The target is the bacterial ribosomal silencing factor RsfS.

Target sequence: MTLDELTHLAAEAIDDLKGRDLRQLEVADLTSVTDRMLLVTGTSNRHVKSIANAVIMASKQSGRRPLGIEGLDQAEWVLVDLGDVVVHVMTAQSRAFYQLEKLWSAPGEGDISEPEAGSEDLGAGS

Starting minibinder: SRRRRRRELREVKELIEVLVEILKEAGYGPSARWLRRRLEAKLEEGEVEKVLDVVETIIERIRGQKISPEARELIEEGRRMLREIREKRRRQ

In silico complex, binder last:
């Protein structure tokens, strides 16, 4: 199964359960432990658990057992490790608090200051 | 050689723990448990250089963010440990 096929399988499971604000992050250049992360929001702990279970079931039905599952019981943040793809299913509160996109998305330049001498720091913010 | 390898494994595990603390202090706590397990598994497979590369990349990425003085101190500790481990490996 290719990276894109695995991503599509997980994304379809998420969409079927009406997961919100799905983000796909390419992380292979940042780390060798996985290639891609999917971040998605559930509207409640129960919804988060349902989305996570759908991803787990879709993976199993494709013949690929998840390598690890974290946080399923509490369902405030669930991590489903599919190997080349890692899926994070979070409540809106947990997603805002933990700021995973900040760690795993476009390079951070720091928020120390804005360029003042007519020089643009195009690496600041995304 | 076996004694040196055991010491190296211990030192790399300590570095992973420092990374875990950096992640927690910088607000990435939930990723810390997953990363610890993935990095320890790679270490058990003998992939020491890959573990060091991942640790370095994450530390430098967090170092470029606006971080607390506590996180900055942990980062400096991790960078020193990383340099020492790599120095010892170069002399093999």
């Amino acid at each position: 199964m290719t990276l894109d096929e695995l991503t599509h399988l997980a994304a379809e499971a998420i969409d079927d359960l009406k997961g919100r604000d799905l983000r796909q992050l390419e992380v292979a250049d940042l780390t060798s432990v996985t290639d891609r992360m999917l971040l998605v929001t559930g509207t409640s702990n129960r919804h988060v658990k349902s989305i996570a279970n759908a991803v787990i079931m879709a993976s199993k039905q494709s013949g690929r057992r998840p390598l690890g599952i974290e946080g399923l019981d509490q369902a405030e943040w669930v991590l489903v490790d599919l190997g080349d793809v890692v899926v994070h299913v979070m409540t809106a509160q947990s997603r805002a608090f933990y700021q995973l996109e900040k760690l795993w998305s476009a390079p951070g330049e720091g928020d120390i200051s804005e360029p003042e001498a007519g020089s643009e720091d195009l690496g600041a913010g995304s | 050689s076996r004694r040196r390898r055991r010491r190296e494994l211990r030192e790399v595990k300590e570095l992973i723990e420092v990374l875990v603390e950096i992640l927690k202090e910088a607000g990435y706590g939930p990723s810390a448990r997953w990363l610890r397990r993935r990095l320890e598994a790679k270490l058990e497979e003998g992939e020491v250089e890959k573990v060091l590369d991942v640790v370095e990349t994450i530390i430098e990425r967090i170092r470029g963010q606006k971080i607390s003085p506590e996180a900055r101190e942990l980062i400096e500790e991790g960078r020193r440990m990383l340099r020492e481990i790599r120095e010892k490996r170069r002399r093999q």

All structures and binding effects here are computed, so they are plausible estimates rather than measurements.

## Mutant 1

The binder gets aspartate in place of Arg38, a helix 2 residue that salt-bridges target Asp81 and hydrogen-bonds to the backbone of target Val33 and Gly83. Once this mutation is made, the predicted interaction is undermined. No reliable pose emerges, probably because a short acid cannot replace those bonds and repels Asp81.

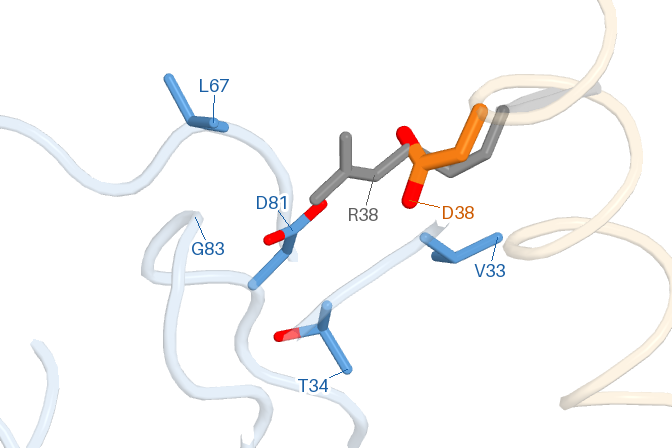
Aspartate at binder position 38 near target Val33, Asp81 and Gly83, with the old side chain gray, the new orange and target residues blue. Here and below, any dashes link polar atoms that lie close in one sampled model; the description keeps to bonds found in a majority of the models.

## Mutant 2

Helix 2 takes threonine in place of Ser31, which grazes target Leu100 and Trp104, and methionine in place of Leu35, which rests on target Val33. Relative to the baseline, predicted binding improves, and both carry forward. Thr31 also brushes target Trp77, Leu79 and His88, while Met35 adds target Trp104. Fuller nonpolar packing may help, though neither mutation is isolated.

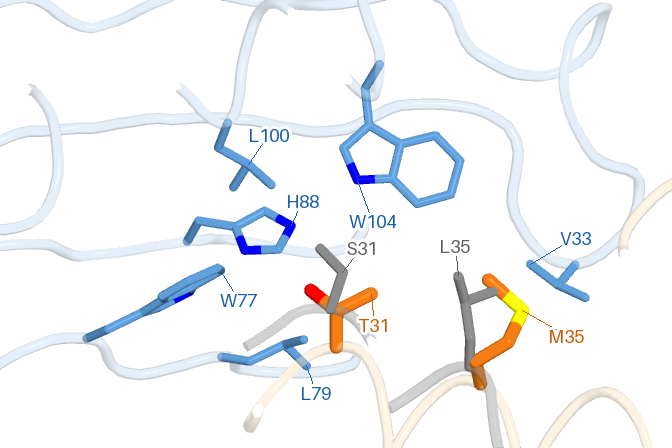
Binder Thr31 and Met35 near target Val33, Trp77 and Trp104.

## Mutant 3

The binder gets lysine in place of Ala26 (helix 1, no lasting contact), asparagine in place of Arg61 (helix 3, bonded to the backbone of target Lys102, Leu103 and Ser105), and methionine in place of Gln65 (a loop, grazing target Lys102 and Leu103). This variant is expected to bind more tightly and becomes the baseline. Asn61 keeps the Leu103 and Ser105 bonds and packs against target Pro107; Lys26 and Met65 skim target Tyr98. A compact amide may suit this exposed backbone, but credit cannot be divided.

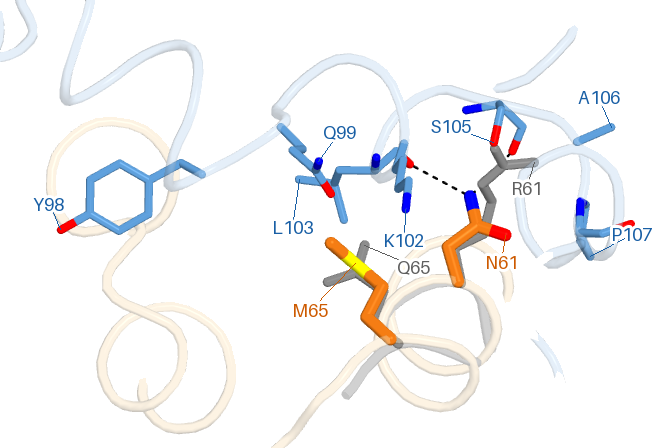
Binder Asn61 and Met65 near target Tyr98, Leu103, Ser105 and Pro107.

## Mutant 4

Helix 4 takes lysine in place of the binder's Glu70, which has no lasting target contact. In predicted binding, this is neither a gain nor a loss, and the baseline stays. The lysine also makes no steady contact, which likely explains the indifference.

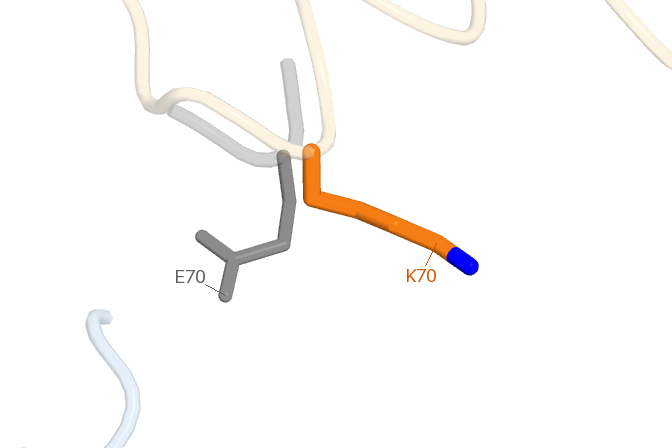
Binder Lys70, with no target residue close enough to draw.

## Mutant 5

Helix 2 takes tyrosine in place of Arg37, the salt-bridge partner of target Glu70. My read on the prediction: probably a loss in affinity. Tyr37 hydrogen-bonds to target Asp81, but a neutral ring seems a poor substitute for a positive charge beside two acids.

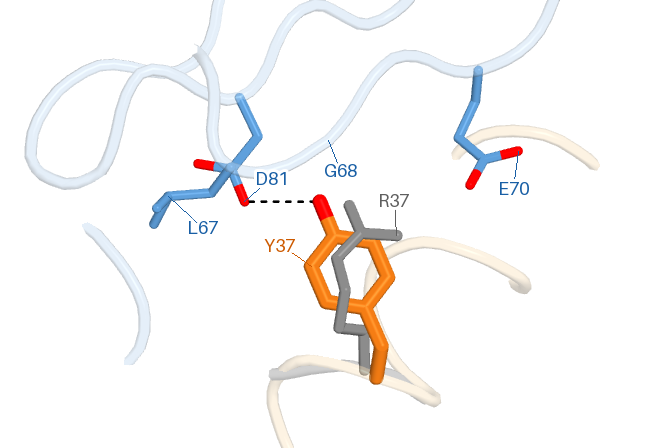
Binder Tyr37 near target Glu70 and Asp81.

## Mutant 6

Helix 2 takes isoleucine in place of Trp34, asparagine in place of Arg37 and tyrosine in place of Leu39. Trp34 covers target Val33, Leu79, Val86 and Trp104 and bonds to target Asp81; Arg37 pairs with target Glu70; Leu39 grazes Val33. For modelled binding, the combination is very harmful. No dependable pose remains, plausibly because ring and charge disappear together.

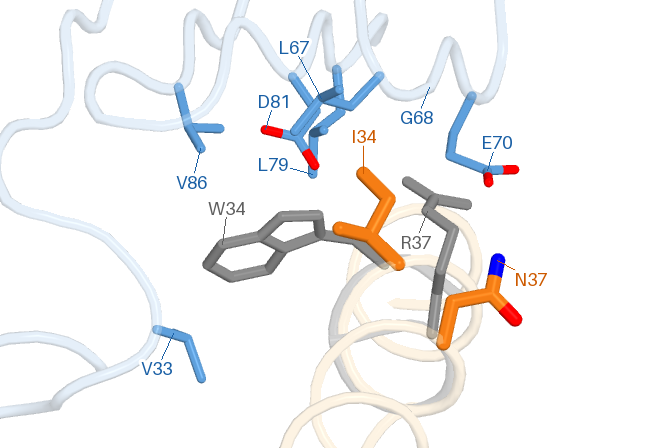
Binder Ile34 and Asn37, laid onto the earlier pose, near target Glu70, Leu79 and Val86.

## Mutant 7

Helix 3 takes tyrosine in place of Asn61, which bonds to the backbone of target Leu103 and Ser105. With this mutation, the predicted interaction is severely weakened. Tyr61 still leans on Leu103 but loses both bonds. Since arginine and asparagine both make them, hydrogen bonding probably matters more here than bulk.

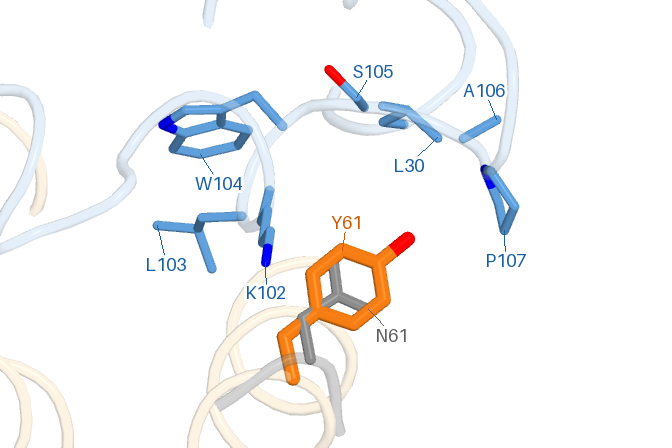
Binder Tyr61 near target Leu103, Ser105 and Pro107.

## Mutant 8

The binder gets glutamate in place of Tyr28, a loop residue against target Trp77, Tyr98 and Leu103, and phenylalanine in place of Arg38, the partner of target Asp81. Computed binding deteriorates sharply, with no trustworthy placement. Losing either the aromatic packing or the salt bridge could be responsible.

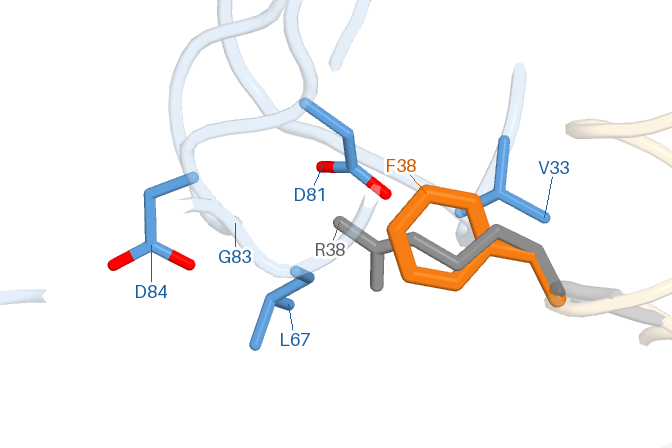
Binder Phe38, laid onto the earlier pose, near target Val33, Asp81 and Gly83.

## Mutant 9

Helix 2 takes leucine in place of Lys42, which bonds to the backbone of target Ser32 and lies against target Val33. The binder is predicted to bind about as before, so Lys42 stays. Leu42 only skims those residues, while binder Thr57 gains contact with target Leu30, perhaps compensating.

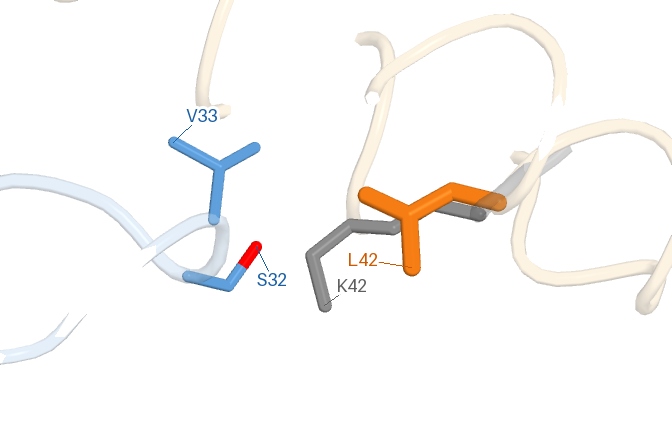
Binder Leu42 near target Ser32 and Val33.

## Mutant 10

The binder gets glutamate in place of Arg38, which pairs with target Asp81, and proline in place of Ile62, which meets target Leu103 from helix 3. In predicted binding, this is a large step backward. The complex has no convincing pose; charge repulsion and a proline-distorted helix are both plausible causes.

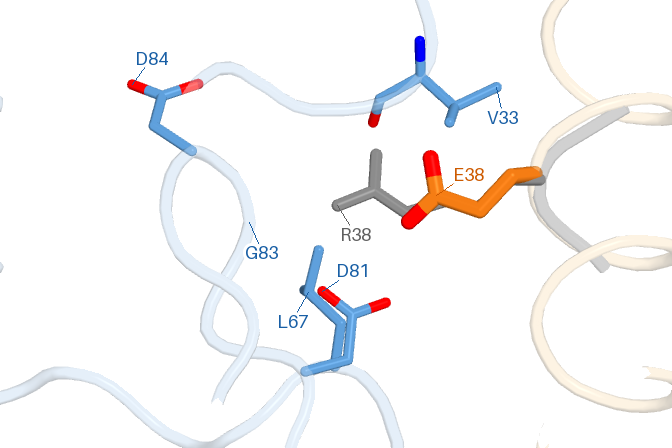
Binder Glu38, laid onto the earlier pose, near target Asp81 and Asp84.

## Mutant 11

The sole mutation is asparagine in place of binder Arg37, which pairs with target Glu70. My read: probably a large loss in modelled affinity. Asn37 holds no steady contact. As with tyrosine, the missing charge is a likely cause, and asparagine also lacks reach.

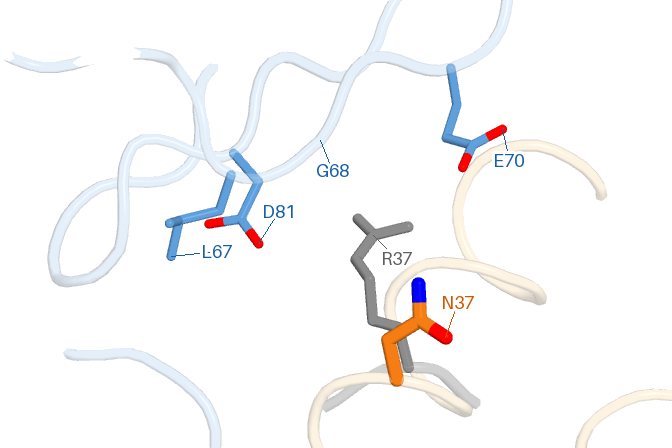
Binder Asn37 near target Glu70 and Asp81.

## Mutant 12

The binder gets serine in place of Arg5 (helix 1), tyrosine in place of Trp34 and proline in place of Lys66 (a loop). Only Trp34 steadily touches the target, on the patch around Leu79. For predicted binding, the set is highly damaging. Tyr34 loses target Thr34, Trp104 and the hydrogen bond to Asp81. Ser5 and Pro66 make no lasting contact but could affect the fold.

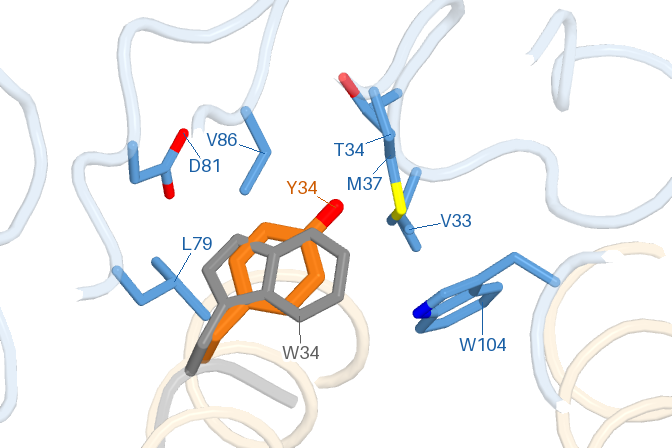
Binder Tyr34 near target Leu79, Asp81 and Trp104.

## Mutant 13

Helix 2 takes tyrosine in place of Thr31, which brushes target Trp77, Leu79 and Trp104, and histidine in place of Arg38, the partner of target Asp81. Once both are made, the modelled interaction is badly undermined, leaving no credible pose. Tyrosine may crowd its site, while histidine lacks arginine's length and dependable charge.

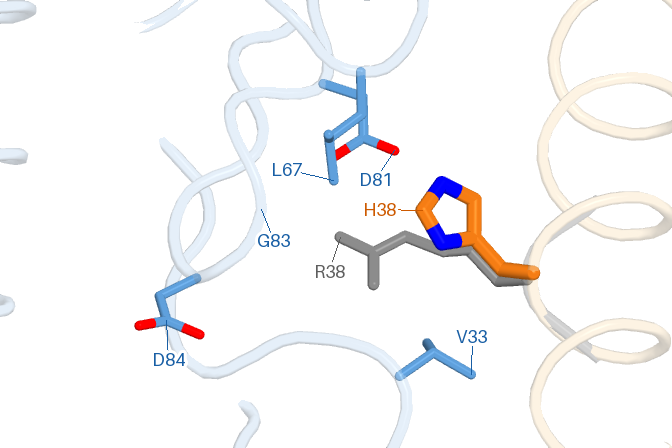
Binder His38, laid onto the earlier pose, near target Val33, Asp81 and Gly83.

## Mutant 14

The binder gets tyrosine in place of Trp34, on the target's Leu79 patch, and lysine in place of Gly64, a helix 3 residue without steady contact. Predicted binding deteriorates. Lys64 grazes target Pro107, and Tyr34 again loses target Trp104 and the Asp81 hydrogen bond. The repeat casts suspicion on tyrosine without isolating it.

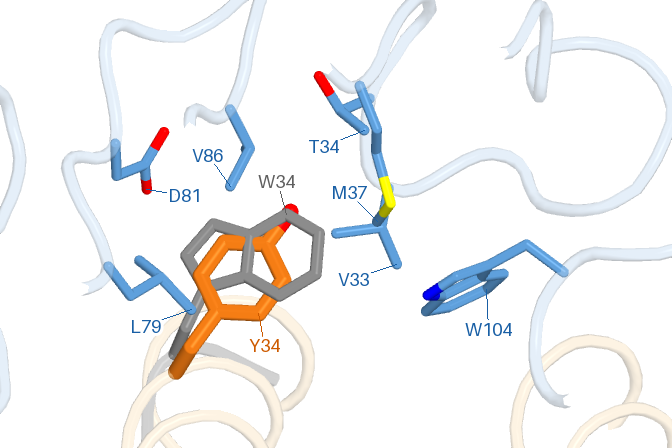
Binder Tyr34 near target Val33, Val86 and Trp104.

## Mutant 15

Helix 2 takes alanine in place of Arg33, which now salt-bridges target Glu70, and leucine in place of Met35, which lies against target Val33 and Trp104. This variant is expected to bind more tightly and becomes the baseline. Ala33 still touches Glu70, Leu35 keeps both partners, and binder Met65 settles against target Leu103. These contacts do not clearly explain the gain, but this salt bridge appears dispensable.

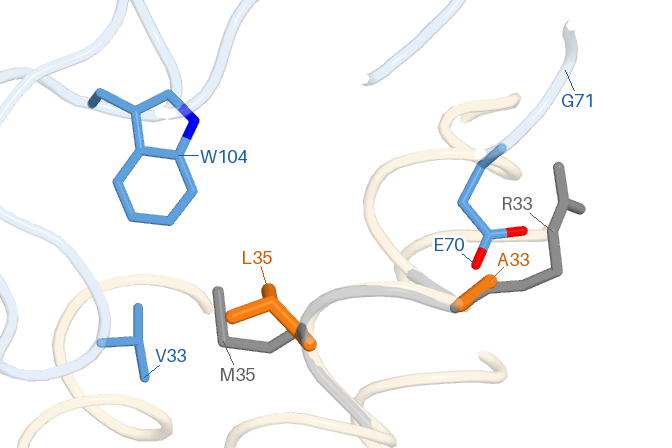
Binder Ala33 and Leu35 near target Val33, Glu70 and Trp104.

## Mutant 16

The binder gets valine in place of Gly27, a loop residue grazing target Trp77 and Tyr98, and phenylalanine in place of Leu39, which grazes target Val33. In computed binding, this is a major step backward. Val27 loses Tyr98, while Phe39 packs against Val33. Contacts explain little; valine may strain a turn that needs glycine.

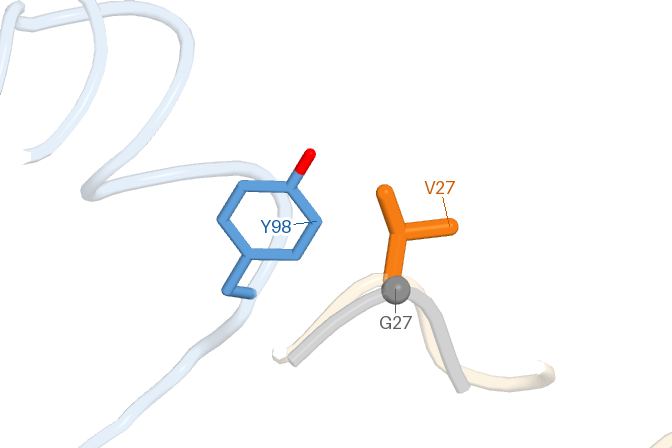
Binder Val27 near target Tyr98.

## Mutant 17

Helix 2 takes phenylalanine in place of Trp34, which covers the target's Leu79 patch and bonds to its Asp81. My read on the prediction: probably a gain in affinity, making this the baseline. Phe34 gives up that bond and target Met37 but, unlike tyrosine, keeps target Trp104. Binder Thr31 and Ile58 gain packing on target Trp77 and Leu103, respectively. A smaller, wholly nonpolar ring may let the helices seat better.

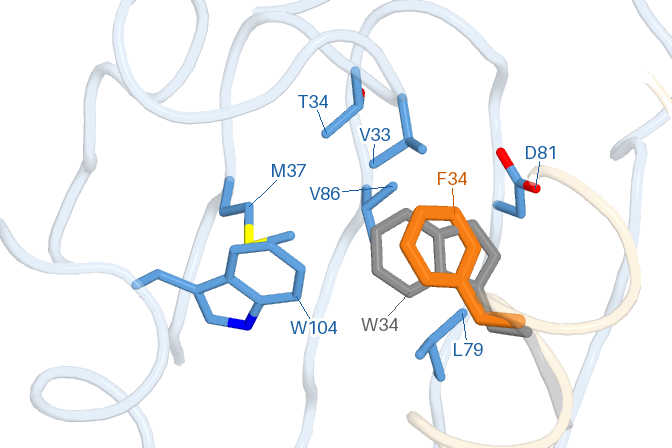
Binder Phe34 near target Leu79, Val86 and Trp104.

## Mutant 18

Helix 2 takes leucine in place of Glu40, which has no steady target contact. For predicted binding, the mutation is inconsequential, and it is not kept. Leu40 also finds no partner, presumably lying outside the interface.

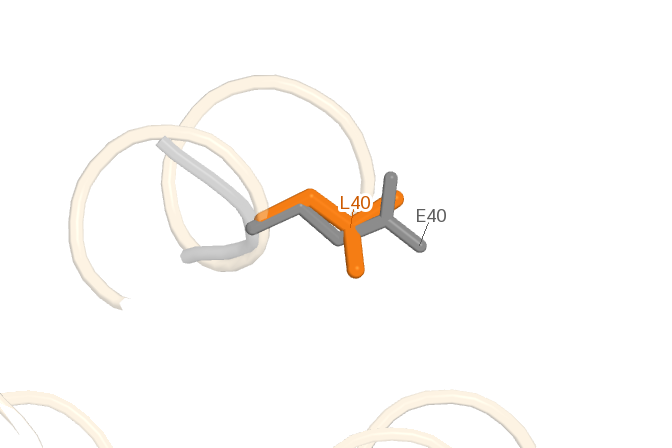
Binder Leu40, with no target residue close enough to draw.

## Mutant 19

Helix 3 takes leucine in place of Thr57, which only skims target Leu30. With this mutation, the predicted interaction is strengthened, and it is kept. Leu57 packs against target Leu30, Trp104 and Pro107, probably filling nonpolar space that threonine cannot reach.

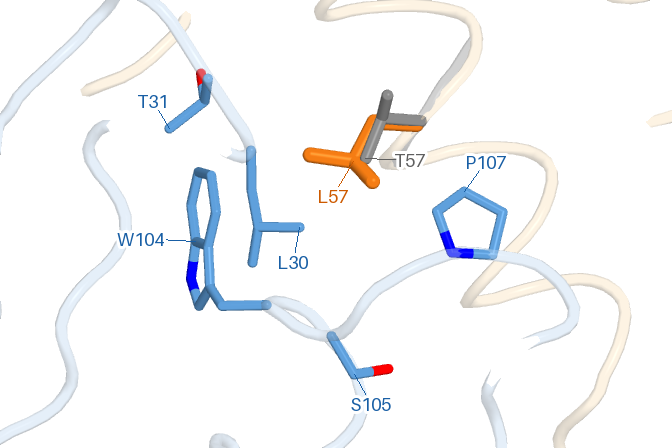
Binder Leu57 near target Leu30, Trp104 and Pro107.

## The resulting design

Mutant 19 is the best overall, with far better predicted binding than the start. It carries Lys26, Thr31, Ala33, Phe34, Leu57, Asn61 and Met65.

Final sequence: SRRRRRRELREVKELIEVLVEILKEKGYGPTAAFLRRRLEAKLEEGEVEKVLDVVELIIENIRGMKISPEARELIEEGRRMLREIREKRRRQ

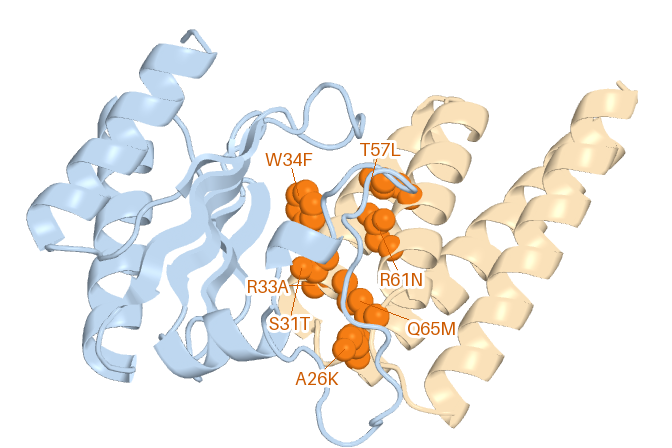
The final complex, target pale blue and binder pale orange, with side chains that differ from the start as orange spheres.

The predictions favor a nonpolar center: binder Phe34 against target Val33, Leu79, Val86 and Trp104, with Leu35 alongside and Leu57 reaching target Leu30 and Pro107. Binder Tyr28, Ile58 and Ile62 cover target Leu103, though none is tested alone.

Around that center, they favor long, positive side chains at binder positions 37 and 38, facing target Glu70 and Asp81, and a donor such as asparagine at 61 for the backbone of target Leu103 and Ser105. Binder positions 40, 42 and 70 tolerate the mutations tried.

They argue against replacing Arg37 or Arg38, and against tyrosine at 61. Less certainly, since the evidence comes from combined mutations, they also disfavor tyrosine or isoleucine at 34, bulk at 27 or 31, and proline in helix 3.